# Reading an antibody interface one side chain at a time

The target is a bacterial nucleotidyltransferase domain-containing protein.

Target sequence: MALEAPIDIDPRDWADVLRILREQMPGLEVWAFGSHARRAAKPYSDLDLALRTRQPLTLAQLASITDAFETSDLSIRVDVVDWAATSEAFRRIIERDRVVVQAAA

Starting antibody Fv, numbered sequentially along each chain: VH: DVKLQESGGGLVQPGGSLKLSCAASGFTFSKYDFSWVRQTPEKRLEWVAYITYKGGSAYYPDTVKGRFTISRDNAKNTLYLQMNSLKEDTAMYYCARISFTGESGNIMDVWGAGTTVTVSS VL: DIQMTQSPSSLSASLGGKVTITCKASQDILGIIAWYQHKPGKGPRLLIHYASILQPGIPSRFSGSGSGRDYSFSISNLEPEDIATYYCLQYYGIDTFGGGTKLEIK

Modelled complex:
Amino acid sequence: MALEAPIDIDPRDWADVLRILREQMPGLEVWAFGSHARRAAKPYSDLDLALRTRQPLTLAQLASITDAFETSDLSIRVDVVDWAATSEAFRRIIERDRVVVQAAA
Amino acid sequence: DVKLQESGGGLVQPGGSLKLSCAASGFTFSKYDFSWVRQTPEKRLEWVAYITYKGGSAYYPDTVKGRFTISRDNAKNTLYLQMNSLKEDTAMYYCARISFTGESGNIMDVWGAGTTVTVSS
Amino acid sequence: DIQMTQSPSSLSASLGGKVTITCKASQDILGIIAWYQHKPGKGPRLLIHYASILQPGIPSRFSGSGSGRDYSFSISNLEPEDIATYYCLQYYGIDTFGGGTKLEIK
């Protein structure tokens, strides 16, 4: 039985997000931030995810996870942010309302 | 090289219809959401339509809902706004591309130069 | 809808000077505000998003700050090319714009 999502998202979409993260970024801590994490999403709001990387992702890795979300049945767009490549200013924005959606292994 | 160009504006009578086009170039059109925004004669900016990149969902404020229809043709790299039952809709109409990068959020990052719609009796 | 009250509606300043424009939201928007420059005959140009983050290619003499309901946008070292109308946009909820500020250089 799937647990209730920790963010404002359709349960079917939530299951797909978790599956893609497990397949593409196994064992990596991932945070949601933005309107879904604040439970204030507009109908067309993107789901914003921060991949808690220690080193920047390769272009191939970014393309792979982006393609996985784009070819999925998700009703919304998912934007991923590479934490290791993110500015200090934007990290503070992410941390403000972040919710852990995949725990580190 | 990222460019948006609106066309199809003009003079129309109250109750009339008009279809606007927005031609896009310099980027992969099918990867982006789009909005239409208008500037009234009083110089206020108002959002009037939003369409998702797959084209399956469209959203409108109450002021135009039921009268305006946003659509897209990804094969032609073109966005459309069908406007029916025109009334207090005189404005400069802009199309705008929505950023999809995480740092930008859902924000209009590139706009066209606009096309003028005048509703007069 | 979230109302954005932008002040002043017009502003006159000297080359090399500094101006500040404010927007007040009708509720907390958590810094989810953008600033646009609009010149006649052109589309609006995105300058700043998330209250303080400059878009690539925008000179650092443009800046933004604020929190909660109260936000500011400043231009330092004013240049002739800065003659424009400036708008805030909140995108915390359904997009709404401030009323605009027309900047003139005297």

All structures and changes in binding described here are computational predictions, unconfirmed by measurement.

## CDR-L3 and the CDR1 loops

Trial 1 makes VL p.Asp95Asn in CDR-L3, where the aspartate forms a salt bridge with target Lys42. The variant ranks worse, so the starting design remains the current lead. No reliable bound structure emerges, but the amide keeps roughly the same shape, which suggests that the lost negative charge matters.

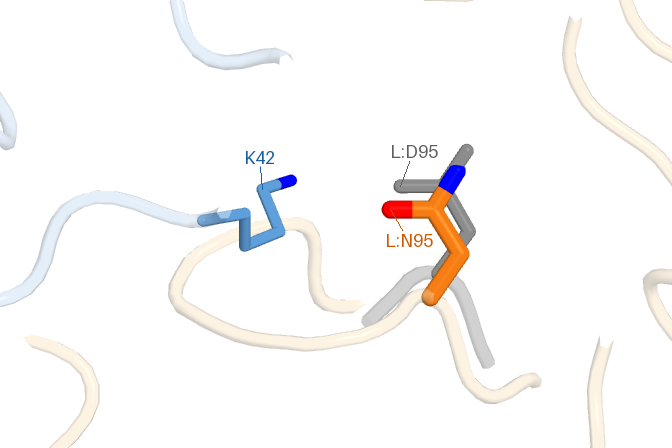
VL p.Asp95Asn beside target Lys42, with the old side chain gray, the new one orange and target residues blue. In every panel, a dashed line is a polar contact in that particular model; only those that persist from model to model count as bonds in the text.

Trial 2 tests VH p.Lys31Trp in CDR-H1, at a residue whose backbone hydrogen-bonds to target Arg77. Predicted affinity is essentially unchanged. Tryptophan keeps that bond and lies against target Thr66, Glu70 and Arg77, but VH Lys54 loses its hydrogen bonds to the target backbone at Glu70 and Ser72. The two effects may cancel, and the mutation is not kept.

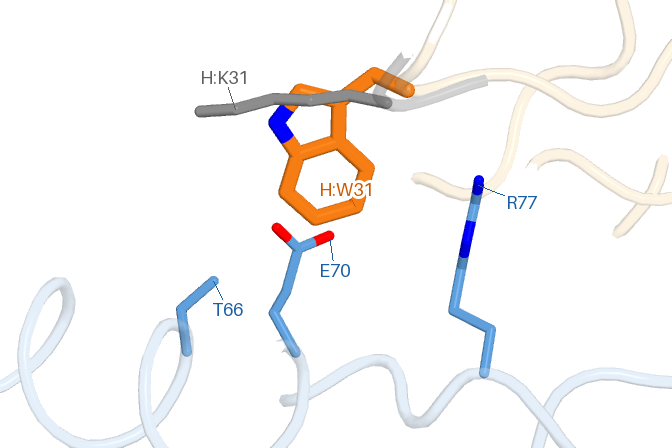
VH p.Lys31Trp with target Thr66, Glu70 and Arg77.

In trial 3, VL p.Tyr92Asn replaces a CDR-L3 ring that rests on target Arg38. The design ranks about the same and is set aside. Asparagine hydrogen-bonds to that arginine, apparently an even exchange for the aromatic packing.

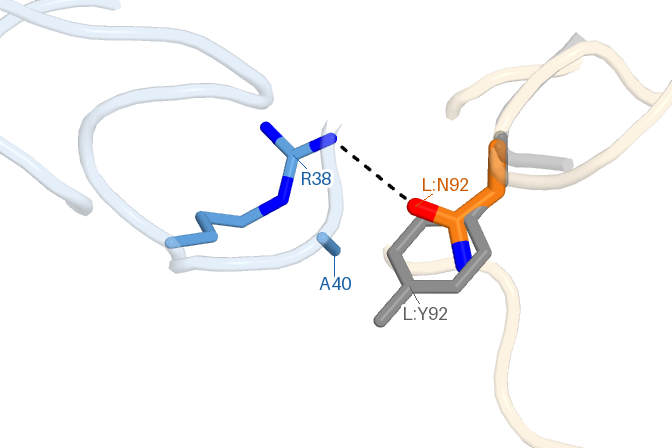
VL p.Tyr92Asn with target Arg38 and Ala40.

Trial 4 introduces VL p.Ile32Arg in CDR-L1, where isoleucine only grazes target Arg38 and Arg96. The result is a large predicted loss. The complex cannot be modelled with confidence, though a long, positive side chain beside two arginines plausibly brings repulsion and crowding. A position with little contact is not necessarily free to vary.

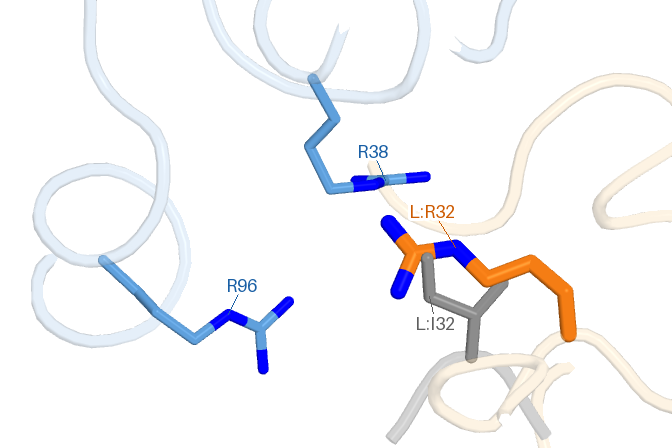
VL p.Ile32Arg with target Arg38 and Arg96.

Trial 5, VL p.Tyr91Glu, alters a CDR-L3 residue that hydrogen-bonds through its backbone to target Lys42. Predicted affinity is lower, and the binding geometry is uncertain. An acid near lysine might seem attractive, but a backbone contact says little about where the side chain points. The ring may help support the loop.

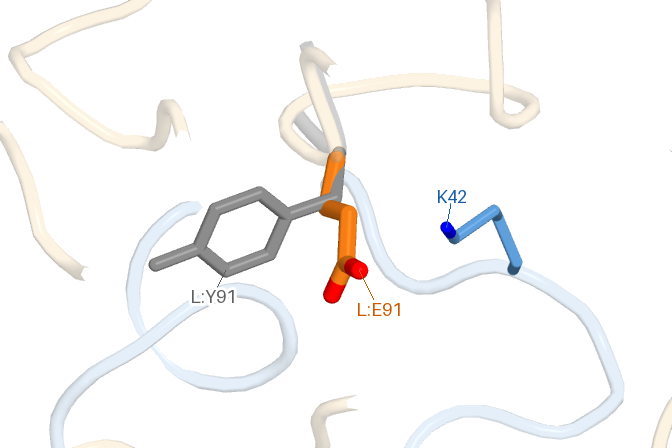
VL p.Tyr91Glu with target Lys42.

## The surfaces around target Tyr44, Phe90 and Arg96

Trial 6 combines VH p.Tyr50Phe in CDR-H2 with VL p.Tyr50Leu in CDR-L2. The VH tyrosine lies against target Tyr44, and the VL tyrosine against target Phe90 and Ile93. The pair ranks far worse and yields no dependable structure. Losing the VH hydroxyl, the flat VL ring or both could be responsible, since neither mutation is tested alone.

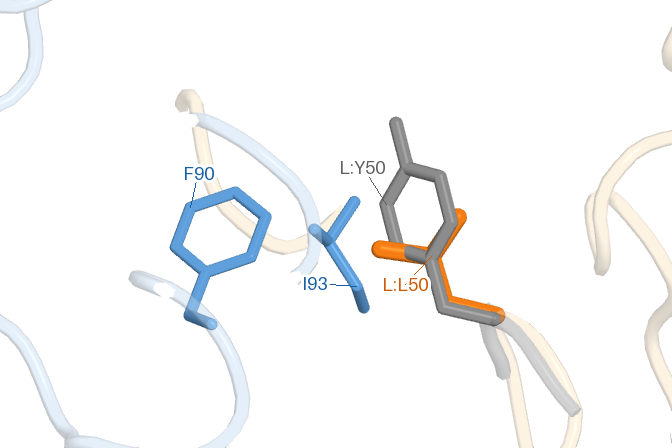
VL p.Tyr50Leu with target Phe90 and Ile93.

In trial 7, VH p.Glu103Ala shortens a CDR-H3 side chain that touches target Phe90. The predicted effect is neutral, and glutamate stays. Alanine still reaches Phe90 and also meets target Phe33, suggesting that this aromatic patch needs no charge for packing.

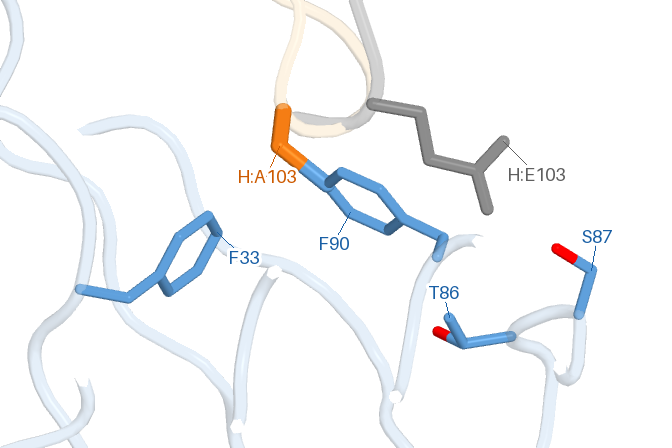
VH p.Glu103Ala with target Phe33, Thr86, Ser87 and Phe90.

Trial 8 makes VL p.Leu30Ile in CDR-L1, where the backbone hydrogen-bonds to target Arg96. It ranks level with the current lead and is not adopted. Isoleucine keeps the bond and adds packing against target Arg38 and Arg96, while VH Lys54 loses its bond to the backbone of target Glu70. The extra packing seems to bring little net benefit.

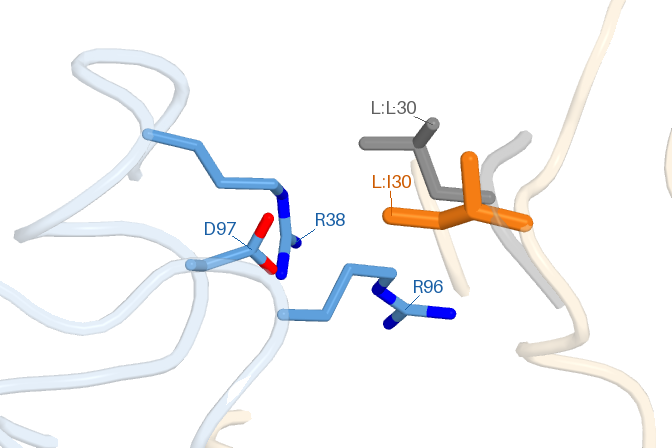
VL p.Leu30Ile with target Arg38, Arg96 and Asp97.

Trial 9 pairs VH p.Tyr59Trp in CDR-H2 with VH p.Asn106Phe in CDR-H3. The tyrosine covers target Pro43 and Tyr44. The asparagine sits against target Ser45 and Asp46, hydrogen-bonding to both the backbone and side chain of the latter. Predicted affinity is far lower, with no trustworthy model of the new contacts. Phenylalanine cannot supply those hydrogen bonds, and tryptophan may be too bulky, but their contributions cannot be separated.

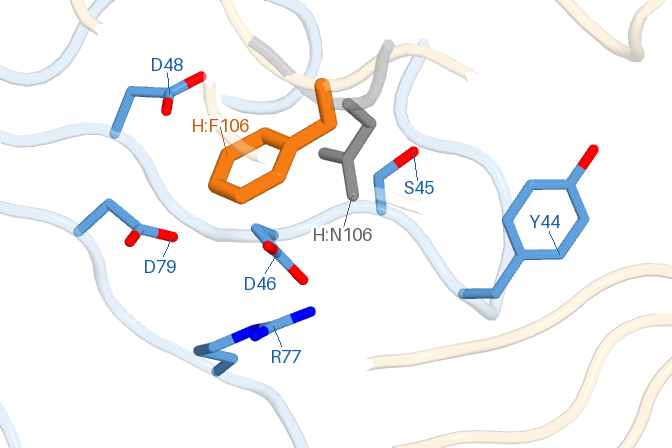
VH p.Asn106Phe with target Tyr44, Ser45, Asp46 and nearby residues.

## Target Arg38 and the CDR3 loops

Trial 10 applies VL p.Tyr92Glu to the starting design, again replacing the ring on target Arg38. This variant ranks better and becomes the current lead. Glutamate forms a salt bridge with the arginine, and VL Leu30 now packs against it too. Because a neutral hydrogen bond from asparagine makes no difference here, charge complementarity is the likely source of the predicted gain.

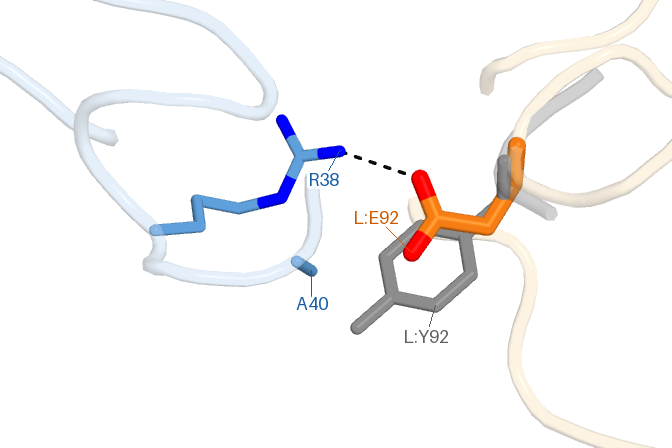
VL p.Tyr92Glu with target Arg38 and Ala40.

Trial 11 tests VH p.Gly102Asn in CDR-H3, where glycine makes only glancing contact with target Phe33, Asp48, Asp79, Val81 and Phe90. Predicted affinity holds steady, so glycine remains. Asparagine touches target Val81 and VH Lys54 gains a bond to the backbone of target Leu74, but VL Ile94 loses its packing on target Lys42. These shifts may offset one another.

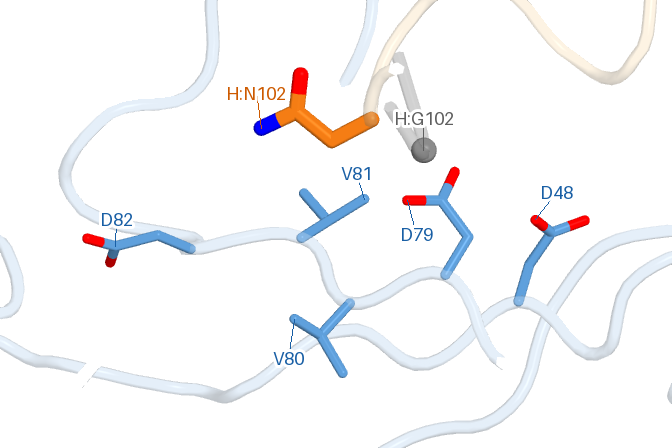
VH p.Gly102Asn with target Asp48, Asp79, Val80, Val81 and Asp82.

In trial 12, VH p.Asn106Gln lengthens the amide side chain that touches target Asp46 and bonds to its backbone and carboxylate. The predicted effect is positive, and the mutation joins VL Glu92 in the current lead. Glutamine keeps those contacts, meets target Ser45 and adds a hydrogen bond to the backbone of target Tyr44. Elsewhere, VH Glu103 gains hydrogen bonds to target Ser87, while VL Ile53 loses contact with target Ile93. The extra methylene probably lets the same polar group reach more of the target loop.

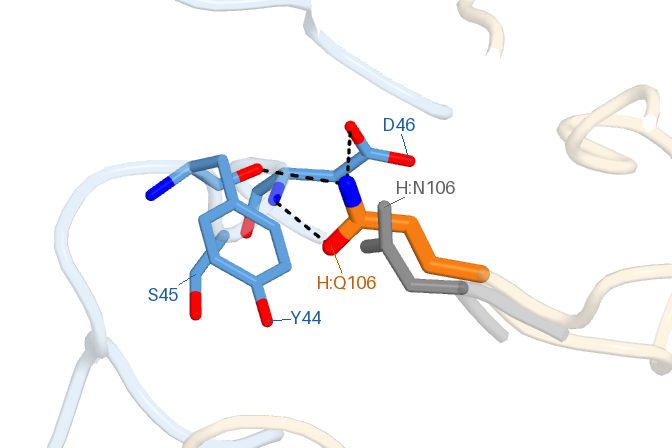
VH p.Asn106Gln with target Tyr44, Ser45 and Asp46.

Trial 13 reverses a charge with VH p.Glu103Arg. The glutamate now bonds to the backbone and side chain of target Ser87, besides touching target Phe90. The variant ranks worse. Arginine retains the packing but loses the bonds, plausibly because it cannot replace a hydrogen-bond acceptor. Since alanine is tolerated in the starting design, arginine's bulk or positive charge may also contribute.

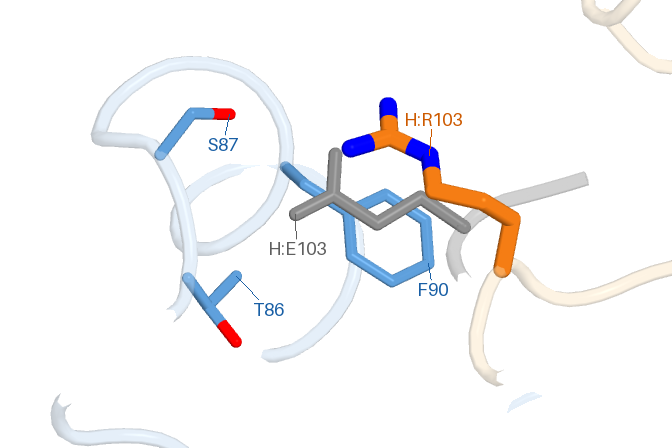
VH p.Glu103Arg with target Thr86, Ser87 and Phe90.

Trial 14, VL p.Ile94Leu, moves the branch point of a CDR-L3 side chain lying against target Lys42 and Tyr44. There is no clear predicted gain or loss, and isoleucine stays. Leucine keeps only the Tyr44 contact, and the salt bridge from VL Asp95 to target Lys42 disappears. The contacts do not explain this tolerance, which cautions against attributing trial 1 to that bridge alone.

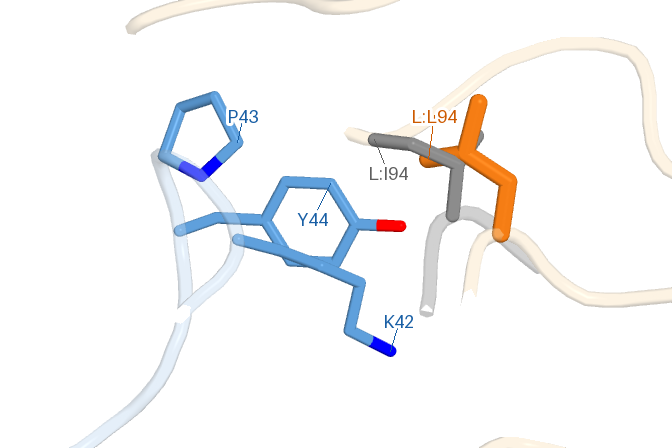
VL p.Ile94Leu with target Lys42, Pro43 and Tyr44.

Trial 15 makes VH p.Gln106His, replacing the amide that spans target Tyr44, Ser45 and Asp46. The predicted effect is strongly negative. Histidine still touches Asp46 and bonds to its side chain, but the hydrogen bonds to the target backbone are gone. VL Ile94 also loses target Tyr44, while VL Ile53 gains target Phe90. A rigid ring probably cannot place its polar atoms where the flexible amide does.

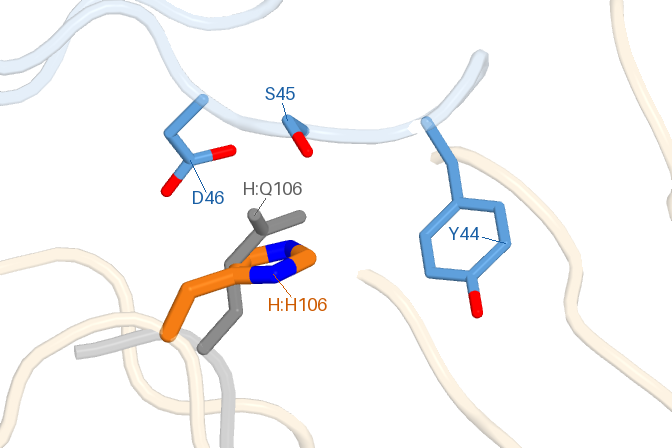
VH p.Gln106His with target Tyr44, Ser45 and Asp46.

## CDR-H2, CDR-H3 and CDR-L1

Trial 16 combines VH p.Gly55Lys in CDR-H2 with VH p.Gly102Pro in CDR-H3. The first glycine has no consistent target contact, and the second only brushes target Asp79 and Val81. Predicted affinity is higher, and both mutations enter the current lead.

VH Lys55 hydrogen-bonds to the backbone of target Asp73 and rests on target Ser75, while VH Pro102 fits against target Asp79, Val81 and Phe90. VH Tyr53 gains packing and a hydrogen bond with target Glu70, and VH Lys54 bonds to the backbone of target Phe69. In exchange, VH Glu103 loses its bonds to target Ser87, and VL Tyr50 leaves target Phe90. Lysine may offer the reach to engage a backbone carbonyl, and proline may stiffen its loop while covering nonpolar surface. Neither can be credited alone.

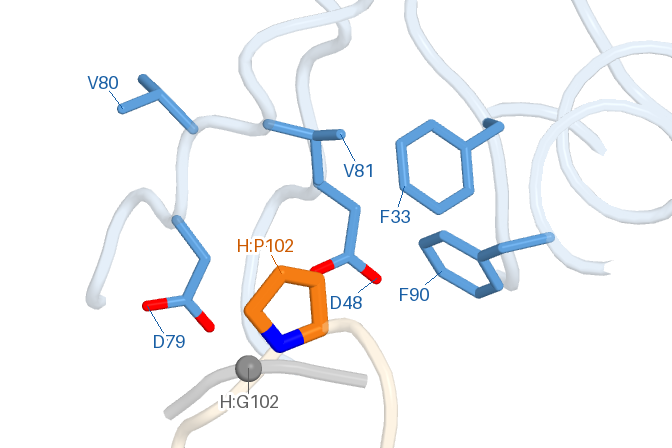
VH p.Gly102Pro, with the old binder overlaid on the new pose, near target residues including Asp79, Val81 and Phe90.

Trial 17 tests VL p.Leu30Trp, enlarging the CDR-L1 residue that now touches target Arg38. It ranks about the same, and leucine is retained. Tryptophan contacts target Arg38, Arg96 and Asp97, and its backbone bonds to Arg96. As with isoleucine here, additional contacts bring no predicted gain, for reasons the structure leaves unclear.

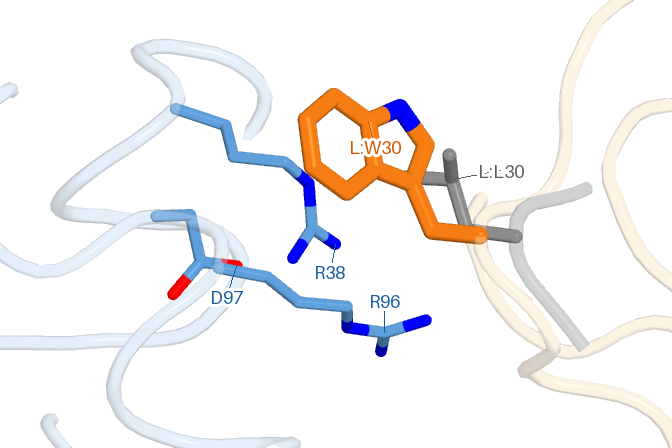
VL p.Leu30Trp with target Arg38, Arg96 and Asp97.

## The interface as a whole

The best design comes from trial 16 and carries VL p.Tyr92Glu with VH p.Gly55Lys, p.Gly102Pro and p.Asn106Gln. It ranks far better than the start, and its interface is predicted with moderate confidence.

Final sequence: VH: DVKLQESGGGLVQPGGSLKLSCAASGFTFSKYDFSWVRQTPEKRLEWVAYITYKKGSAYYPDTVKGRFTISRDNAKNTLYLQMNSLKEDTAMYYCARISFTPESGQIMDVWGAGTTVTVSS VL: DIQMTQSPSSLSASLGGKVTITCKASQDILGIIAWYQHKPGKGPRLLIHYASILQPGIPSRFSGSGSGRDYSFSISNLEPEDIATYYCLQYEGIDTFGGGTKLEIK

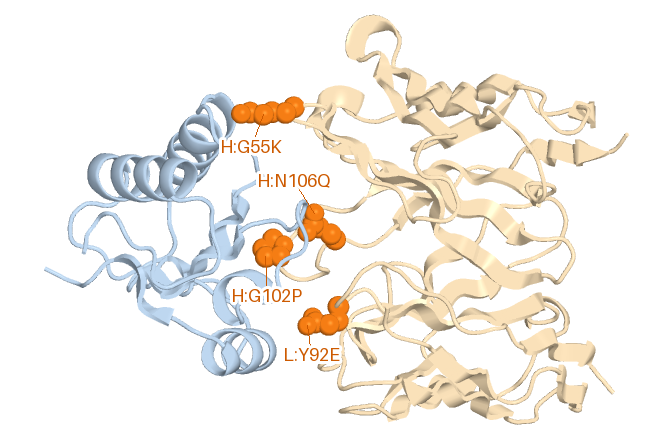
The final complex, with the target pale blue, the binder pale orange and side chains that differ from the start as orange spheres.

The predictions favor an acid at VL 92 facing target Arg38, and a long, flexible amide at VH 106 that reaches the target backbone at Tyr44 and Asp46. They also favor, as a pair, lysine at VH 55 beside target Asp73 and proline at VH 102 against target Val81 and Phe90. Aromatic packing persists around these sites, with VH Tyr50 and Tyr59 on target Tyr44, and VH Tyr53 and Phe100 on target Arg77. Near target Lys42, which the CDR-L3 backbone holds, the predictions support keeping VL Tyr91 and Asp95.

They disfavor arginine at VL 32 or VH 103, histidine at VH 106, and the paired replacements tried at VH 50 with VL 50 and at VH 59 with VH 106. Extra bulk at VH 31 or VL 30 brings no predicted benefit. Matched charge and well-placed hydrogen bonds appear to count for more on this target than added contact alone.